The target, a lipoprotein from Saccharopolyspora: MANFDPCTALSAEQLQAQGVEAPGAPVDQGVGEVGCDFDSEDLVLTLLKADGRDLSYWEGRRNNFDKFENNQVASRRGISGVAAGGMGQGVCRQIVEAGGGSVIAQVTYSSDQIQGNDPCAKALEIAQQIEPKLPK

The starting binder, a 118-residue nanobody: QVQLVESGGGLVQAGGSLRLSCAASRSKFVILDMGWYRQAPGKQRELVADINYDGNIRYADSVKGRFTIARDNAKNTAYLQMNSLKPEDTAVYYCNAIDSARIRQGLWGQGTQVTVSS

Predicted structure:
Amino acid sequence: MANFDPCTALSAEQLQAQGVEAPGAPVDQGVGEVGCDFDSEDLVLTLLKADGRDLSYWEGRRNNFDKFENNQVASRRGISGVAAGGMGQGVCRQIVEAGGGSVIAQVTYSSDQIQGNDPCAKALEIAQQIEPKLPK
Amino acid sequence: QVQLVESGGGLVQAGGSLRLSCAASRSKFVILDMGWYRQAPGKQRELVADINYDGNIRYADSVKGRFTIARDNAKNTAYLQMNSLKPEDTAVYYCNAIDSARIRQGLWGQGTQVTVSS
């Protein structure tokens, strides 16, 4: 994962098409997730990498989620998840296995944009766009 | 930029009441959890009460039946009604909030002194 940079994973054109602005701001979650926030009036896209946190790490923490659904991003295993308390509140993360760990695309809509927007579908779409840059 | 605006607190006699409030101003995201922690001199900060967006509540055992937490989601504001106060409730009370964008980073208020005299 050393060669994957969440802040440069998407071009400015790709970010704008997803409804956010370049450049991003680096973020450290303080719990082994580091990456980049891309902001707009309507939503925040947070791209994170978590070295050494493969899908078995996330499976062991199912109780921390209101939604936990296994899926696929291209040929990679993934999880669509909503942290406990977040269901219906405009937030979702798509987790993708990569390089012995995982990469996370999290979408969070502002409160006035929750109706009519599916954060899980958008997180999956964004994860599909970053997948070609992920290490095996 | 979200800011927590705290109010309430002060000096009260044992058996009395106080009401704390905490507003998450300038938030464009849903505030998932709101609550209070307290810290007495020489002690660890401990949970007092919290309430999530759906209205689910936790209380510390030491305050159950005496304290009531509520929230107004339209104002992004939580309220802690503290009744039957005891000298051991004396502490700095810190508002805490978690928004949907930064679930793991939490927001903390500056703290409000509550002093209960016997």

The site lay across several target strands and their adjoining loops. From the binder's CDR1, Lys28 formed a salt bridge with target Asp39, and Phe29 rested against target Val44, Thr108, Tyr109 and Ser110. Binder Val30, Leu32 and Tyr53 gathered around target Gln89. From CDR3, Ser100 and Ala101 met target Thr108, while Arg102 paired with target Asp37. Numbering is sequential along each chain and follows no antibody scheme. All structures and binding effects described here were predicted by computation, and none was measured in a laboratory.

Each trial was compared with the reference, meaning the best design so far. Trial 1, F29D/Y53I/S100D, ranked far worse than the starting design. Binder Phe29 and Tyr53 lost their rings, and a carboxylate replaced Ser100 beside target Val91. Burying charge near nonpolar side chains was probably costly, but the variant could not be placed reliably, and no single mutation could be blamed.

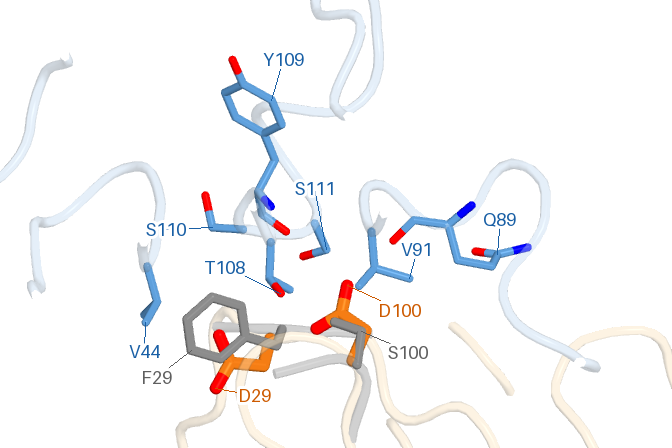
F29D and S100D laid onto the earlier pose near target Val44, Val91 and Thr108, with old side chains gray, new ones orange and target residues blue. In every panel, a dashed line is a polar contact in that particular model; a bond that most other predictions lack is treated as absent in the text.

Trial 2, A101N/R104Q/Q105T, was predicted to be harmless. Binder Asn101 added hydrogen bonds to target Gln106 and Thr108, and binder Thr105 lay against target Gln29 and Val31. Replacing binder Arg104 removed a salt bridge with target Glu33, but also a positive charge close to target Arg53 and Arg93. These effects may have cancelled, and the reference was kept.

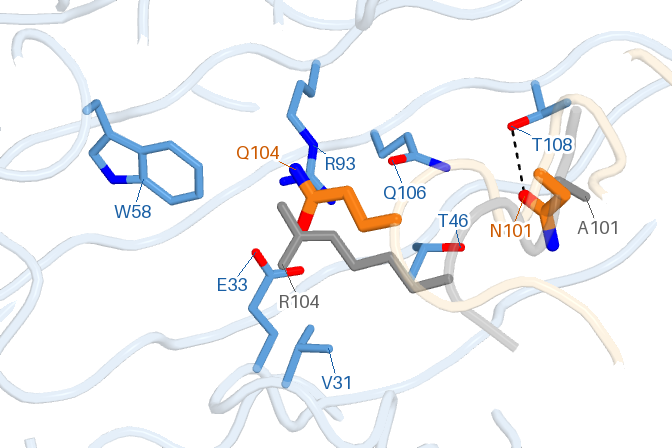
R104Q and A101N with target Glu33, Arg93, Gln106 and Thr108.

In trial 3, F29S alone brought a large predicted loss. Serine is too small and polar to replace a phenyl ring against target Val44 and Thr108, and no dependable binding mode emerged. This suggested that binder Phe29 was a hydrophobic anchor.

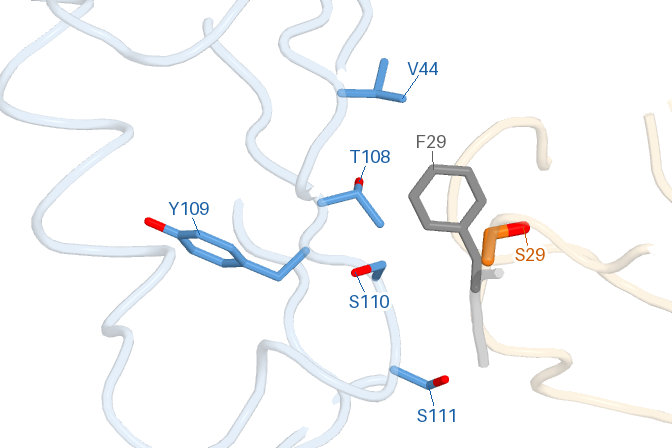
F29S laid onto the earlier pose, beside target Val44, Thr108 and Tyr109.

Trial 4, Y53Q/R104S, ranked worse. It removed the binder ring that touched target Gln89 and the arginine that reached target Val31 and Glu33. Either loss could have mattered, and the modelled complex was too uncertain to show new contacts.

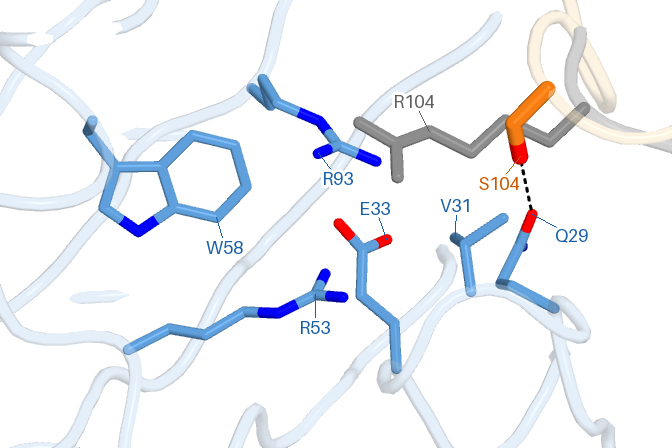
R104S with target Val31, Glu33, Arg53 and Arg93.

K28N, in trial 5, was predicted to be very harmful. Besides pairing with target Asp39, binder Lys28 had hydrogen-bonded to the backbone of target Ser40 and lain along target Ser110. The short, neutral asparagine may have been unable to span this loop, although its placement remained unresolved.

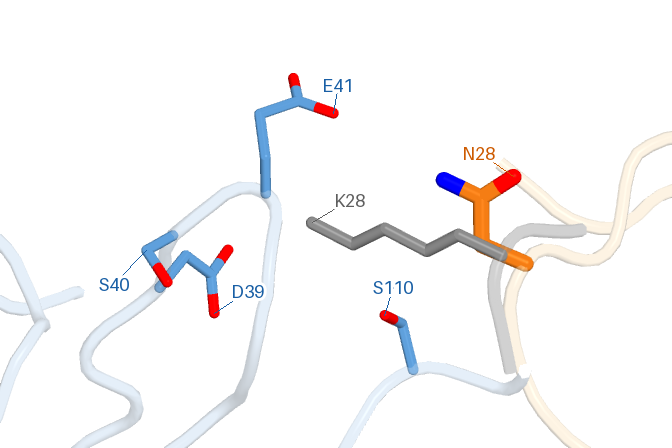
K28N with target Asp39, Ser40 and Ser110.

Trial 6, N52T/I103P/R104F, gave a predicted gain and became the reference. Binder Ile103 had only grazed target Ala83, whereas proline settled against both Ala83 and Gln106. Binder Phe104 met target Phe65, Ala83 and Arg93, plausibly exchanging charge repulsion for aromatic packing. Binder position 52 made no lasting contact before or after. Elsewhere, binder Leu32 reached target Gly85, and binder Asp54 hydrogen-bonded to target Gln89. The credit belonged to the mutations as a group.

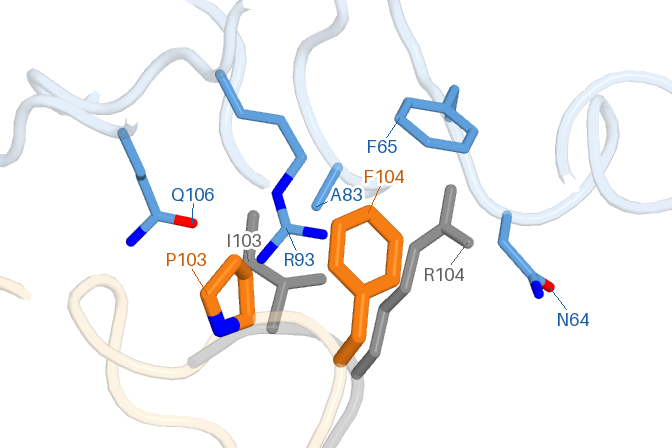
R104F and I103P, with the old binder laid onto the new pose, near target Phe65, Ala83, Arg93 and Gln106.

With A101M, trial 7 ranked about level and was not carried forward. Methionine kept the binder's backbone hydrogen bond to target Gln106 and its contact with Thr108, and extended to target Val44. There seemed to be room for a longer side chain, without a clear reward.

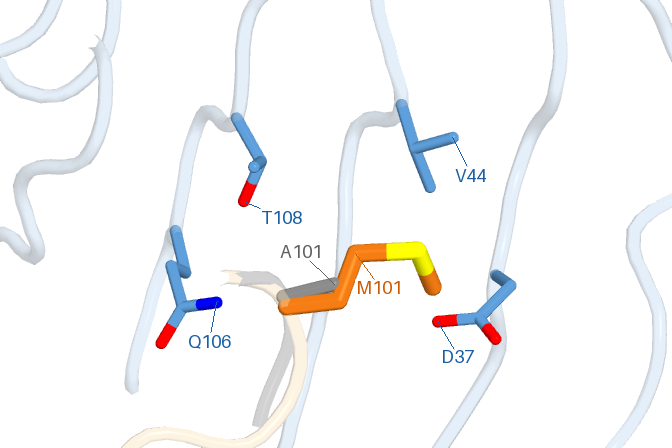
A101M with target Val44, Gln106 and Thr108.

Trial 8, L32R/R102G, produced a large predicted loss. Binder Leu32 had fitted against target Gly85, Gly86 and Gln89, a surface probably ill suited to a long, charged residue. Glycine at binder position 102 could not preserve the salt bridge to target Asp37 and may have loosened CDR3. No reliable pose was found, and the two effects could not be separated.

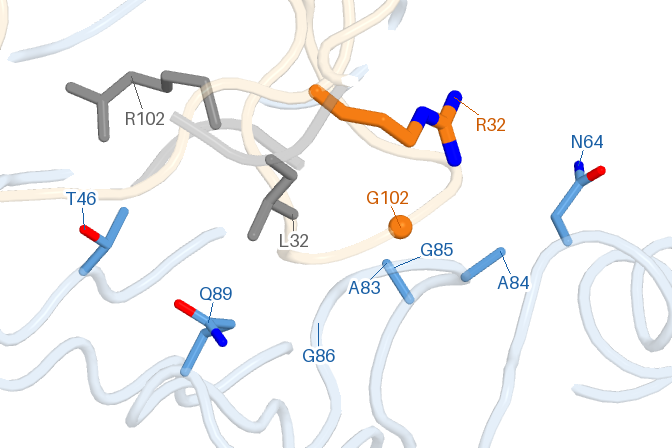
L32R and R102G with target Gly85, Gly86 and Gln89.

F104W ranked worse in trial 9. Tryptophan retained the contacts with target Phe65, Ala83 and Arg93 and added target Trp58. The contacts alone did not explain the loss, though the bigger ring may have fitted less comfortably.

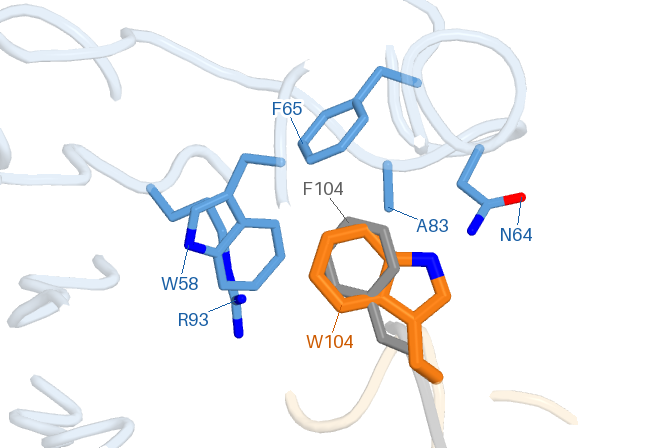
F104W with target Trp58, Phe65, Ala83 and Arg93.

Trial 10, D33I, brought a large predicted gain and became the reference. Binder Asp33 had made no persistent target contact, while isoleucine lay against target Gly85. Glycine leaves its backbone accessible to a nonpolar neighbour, and removing a carboxylate may also have reduced the cost of shedding water. At target Thr108, binder Ser100 gained a backbone hydrogen bond and binder Ala101 lost its packing.

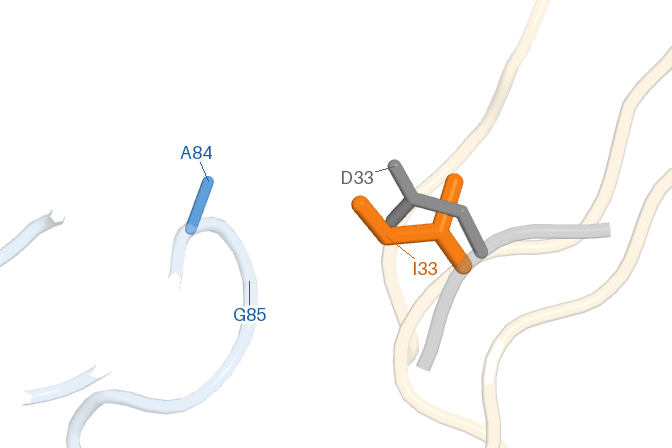
D33I with target Ala84 and Gly85.

In trial 11, I33N/A101L/F104T ranked far worse. Neither binder Asn33 nor Thr104 held a contact with the target. The nanobody adopted a different pose, with Leu101 against target Asn64, Phe65, Ala83 and Arg93, where binder Phe104 had been. Making two nonpolar residues polar probably undermined the earlier arrangement.

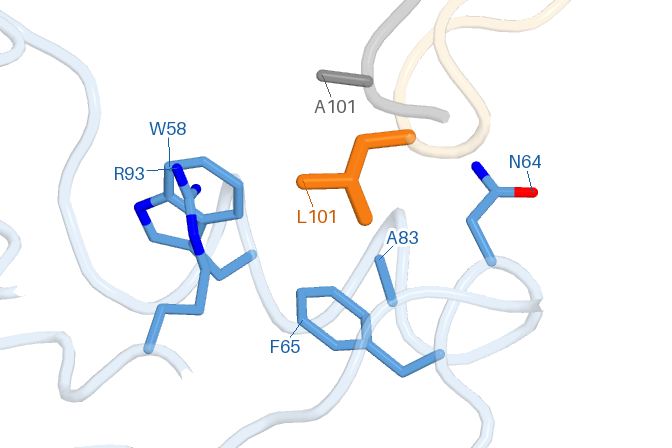
A101L, with the old binder laid onto the new pose, near target Asn64, Phe65, Ala83 and Arg93.

Trial 12, K28R/A101L/F104I, left the ranking essentially unchanged, so the reference stayed. Binder Arg28 kept the salt bridge to target Asp39 and added hydrogen bonds to target Ser110 and the Glu41 backbone. Binder Leu101 touched target Val44 and Thr108. However, binder Ile104 retained only target Arg93 from the patch that phenylalanine had covered, possibly offsetting those additions.

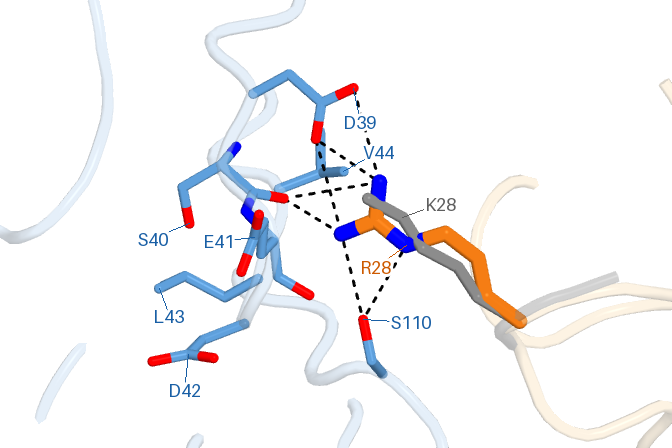
K28R with target Asp39, Ser40, Glu41 and Ser110.

K28Q was predicted to be harmless in trial 13, and was not adopted. Glutamine gave up the salt bridge but hydrogen-bonded to target Ser110 and the backbones of Ser40 and Glu41. A positive charge therefore seemed dispensable. The contrast with asparagine pointed to reach, although that mutation had been made in an earlier reference.

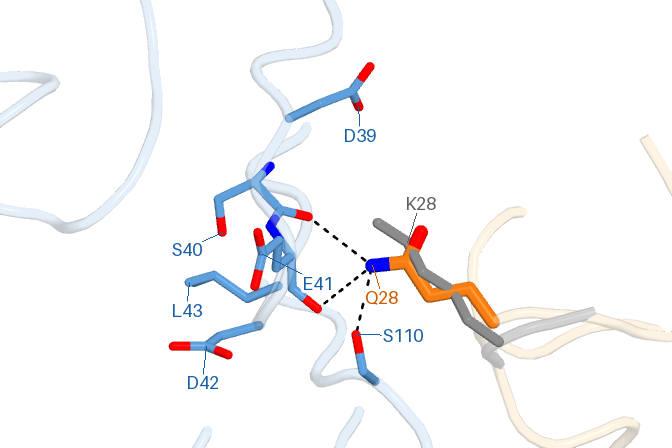
K28Q with target Asp39, Ser40, Glu41 and Ser110.

Trial 14, K28R/A101L, was predicted to be helpful and became the reference. Binder Arg28 again combined the salt bridge with wider hydrogen bonding, and binder Leu101 reached target Val44. Neither mutation was tested alone. This design differed from that of trial 12 only in keeping Phe104, so the comparison favored phenylalanine over isoleucine there.

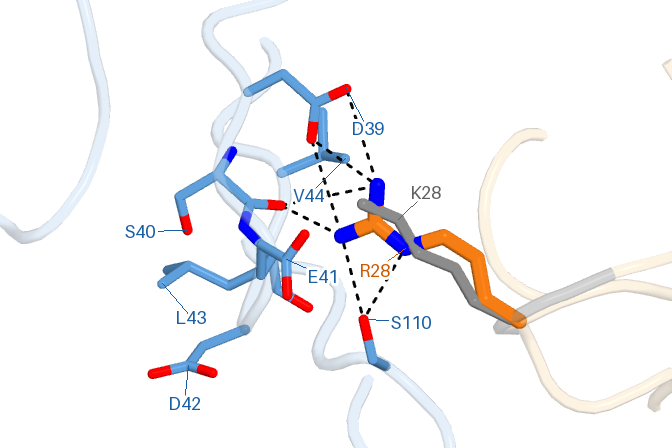
K28R beside target Asp39, Glu41, Val44 and Ser110.

R28F/L32S/P103Q, in trial 15, ranked far worse. Phenylalanine could not reproduce the polar side-chain bonds of binder Arg28. The other mutations put polar groups where the binder had presented nonpolar ones to target Gly85, Gly86 and Ala83. Any of these could have contributed, and the variant's position on the target was uncertain.

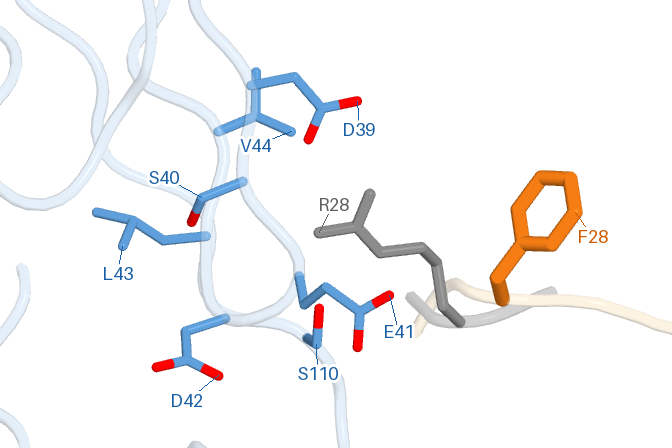
R28F laid onto the earlier pose, near target Asp39, Ser40 and Glu41.

Trial 16, P103Y, gave a predicted loss. Tyrosine kept proline's partners, added target Val91 and Arg93, and hydrogen-bonded to the latter. Yet binder Ser100 lost its backbone bond to target Thr108, binder Arg102 its packing with target Gln29, and binder Phe104 its contact with target Ala83. The compact, rigid proline may have held CDR3 in a shape that served its neighbours.

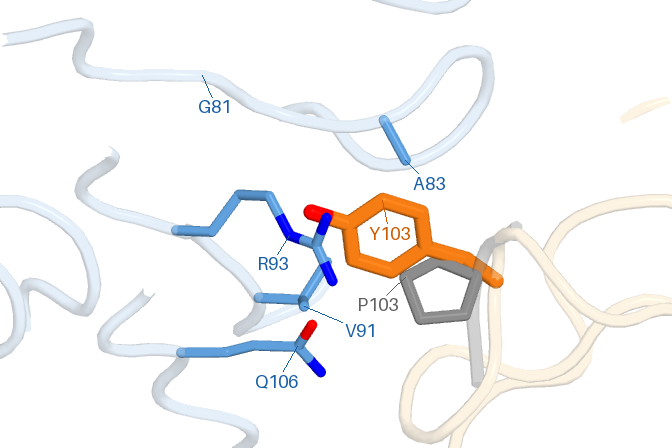
P103Y with target Ala83, Val91, Arg93 and Gln106.

In trial 17, V30Y was predicted to be very harmful. Tyrosine touched target Gln89 and Ser111, as valine had, and also reached target Ile114. These contacts did not account for the loss; the ring may simply have been too bulky.

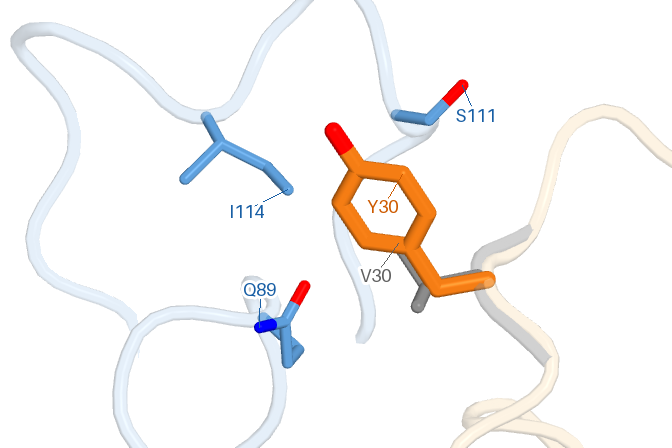
V30Y with target Gln89, Ser111 and Ile114.

The best design overall came from trial 14. It carried K28R/D33I/N52T/A101L/I103P/R104F, ranked far better than the start, and had a confidently predicted interface.

Its sequence: QVQLVESGGGLVQAGGSLRLSCAASRSRFVILIMGWYRQAPGKQRELVADITYDGNIRYADSVKGRFTIARDNAKNTAYLQMNSLKPEDTAVYYCNAIDSLRPFQGLWGQGTQVTVSS

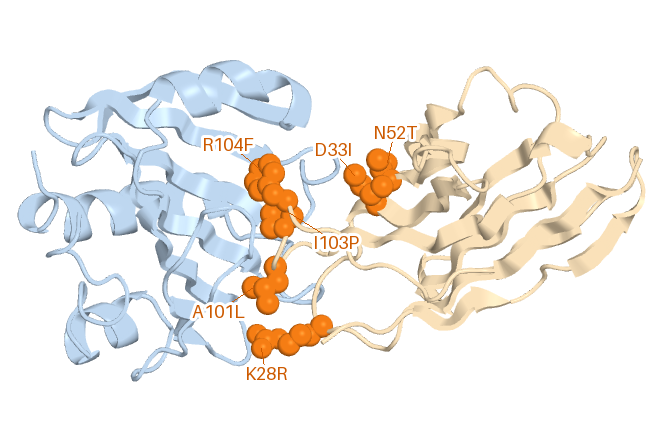
The whole final complex, with the target pale blue, the binder pale orange and the side chains that differ from the start as orange spheres.

For this target, the predictions favored an interface carried by CDR1 and CDR3. In the binder's CDR1, they favored a long hydrogen-bonding side chain at 28 facing target Asp39 to Glu41, phenylalanine at 29 against target Val44, and a compact valine at 30. Aliphatic residues at binder positions 32 and 33 suited the target loop around Gly85.

In CDR3, the favored pattern was backbone hydrogen bonding from positions 100 and 101 to target Thr108 and Gln106, with some freedom of side chain at 101, then proline at 103 and phenylalanine at 104 over the patch around target Ala83. Binder Tyr53 and Arg102 kept their places at target Gln89 and Asp37, though neither was tested alone. The predictions argued against short polar replacements at binder positions 28 and 29, an acid at 33, and larger rings at 30, 103 or 104, even when those rings touched more of the target.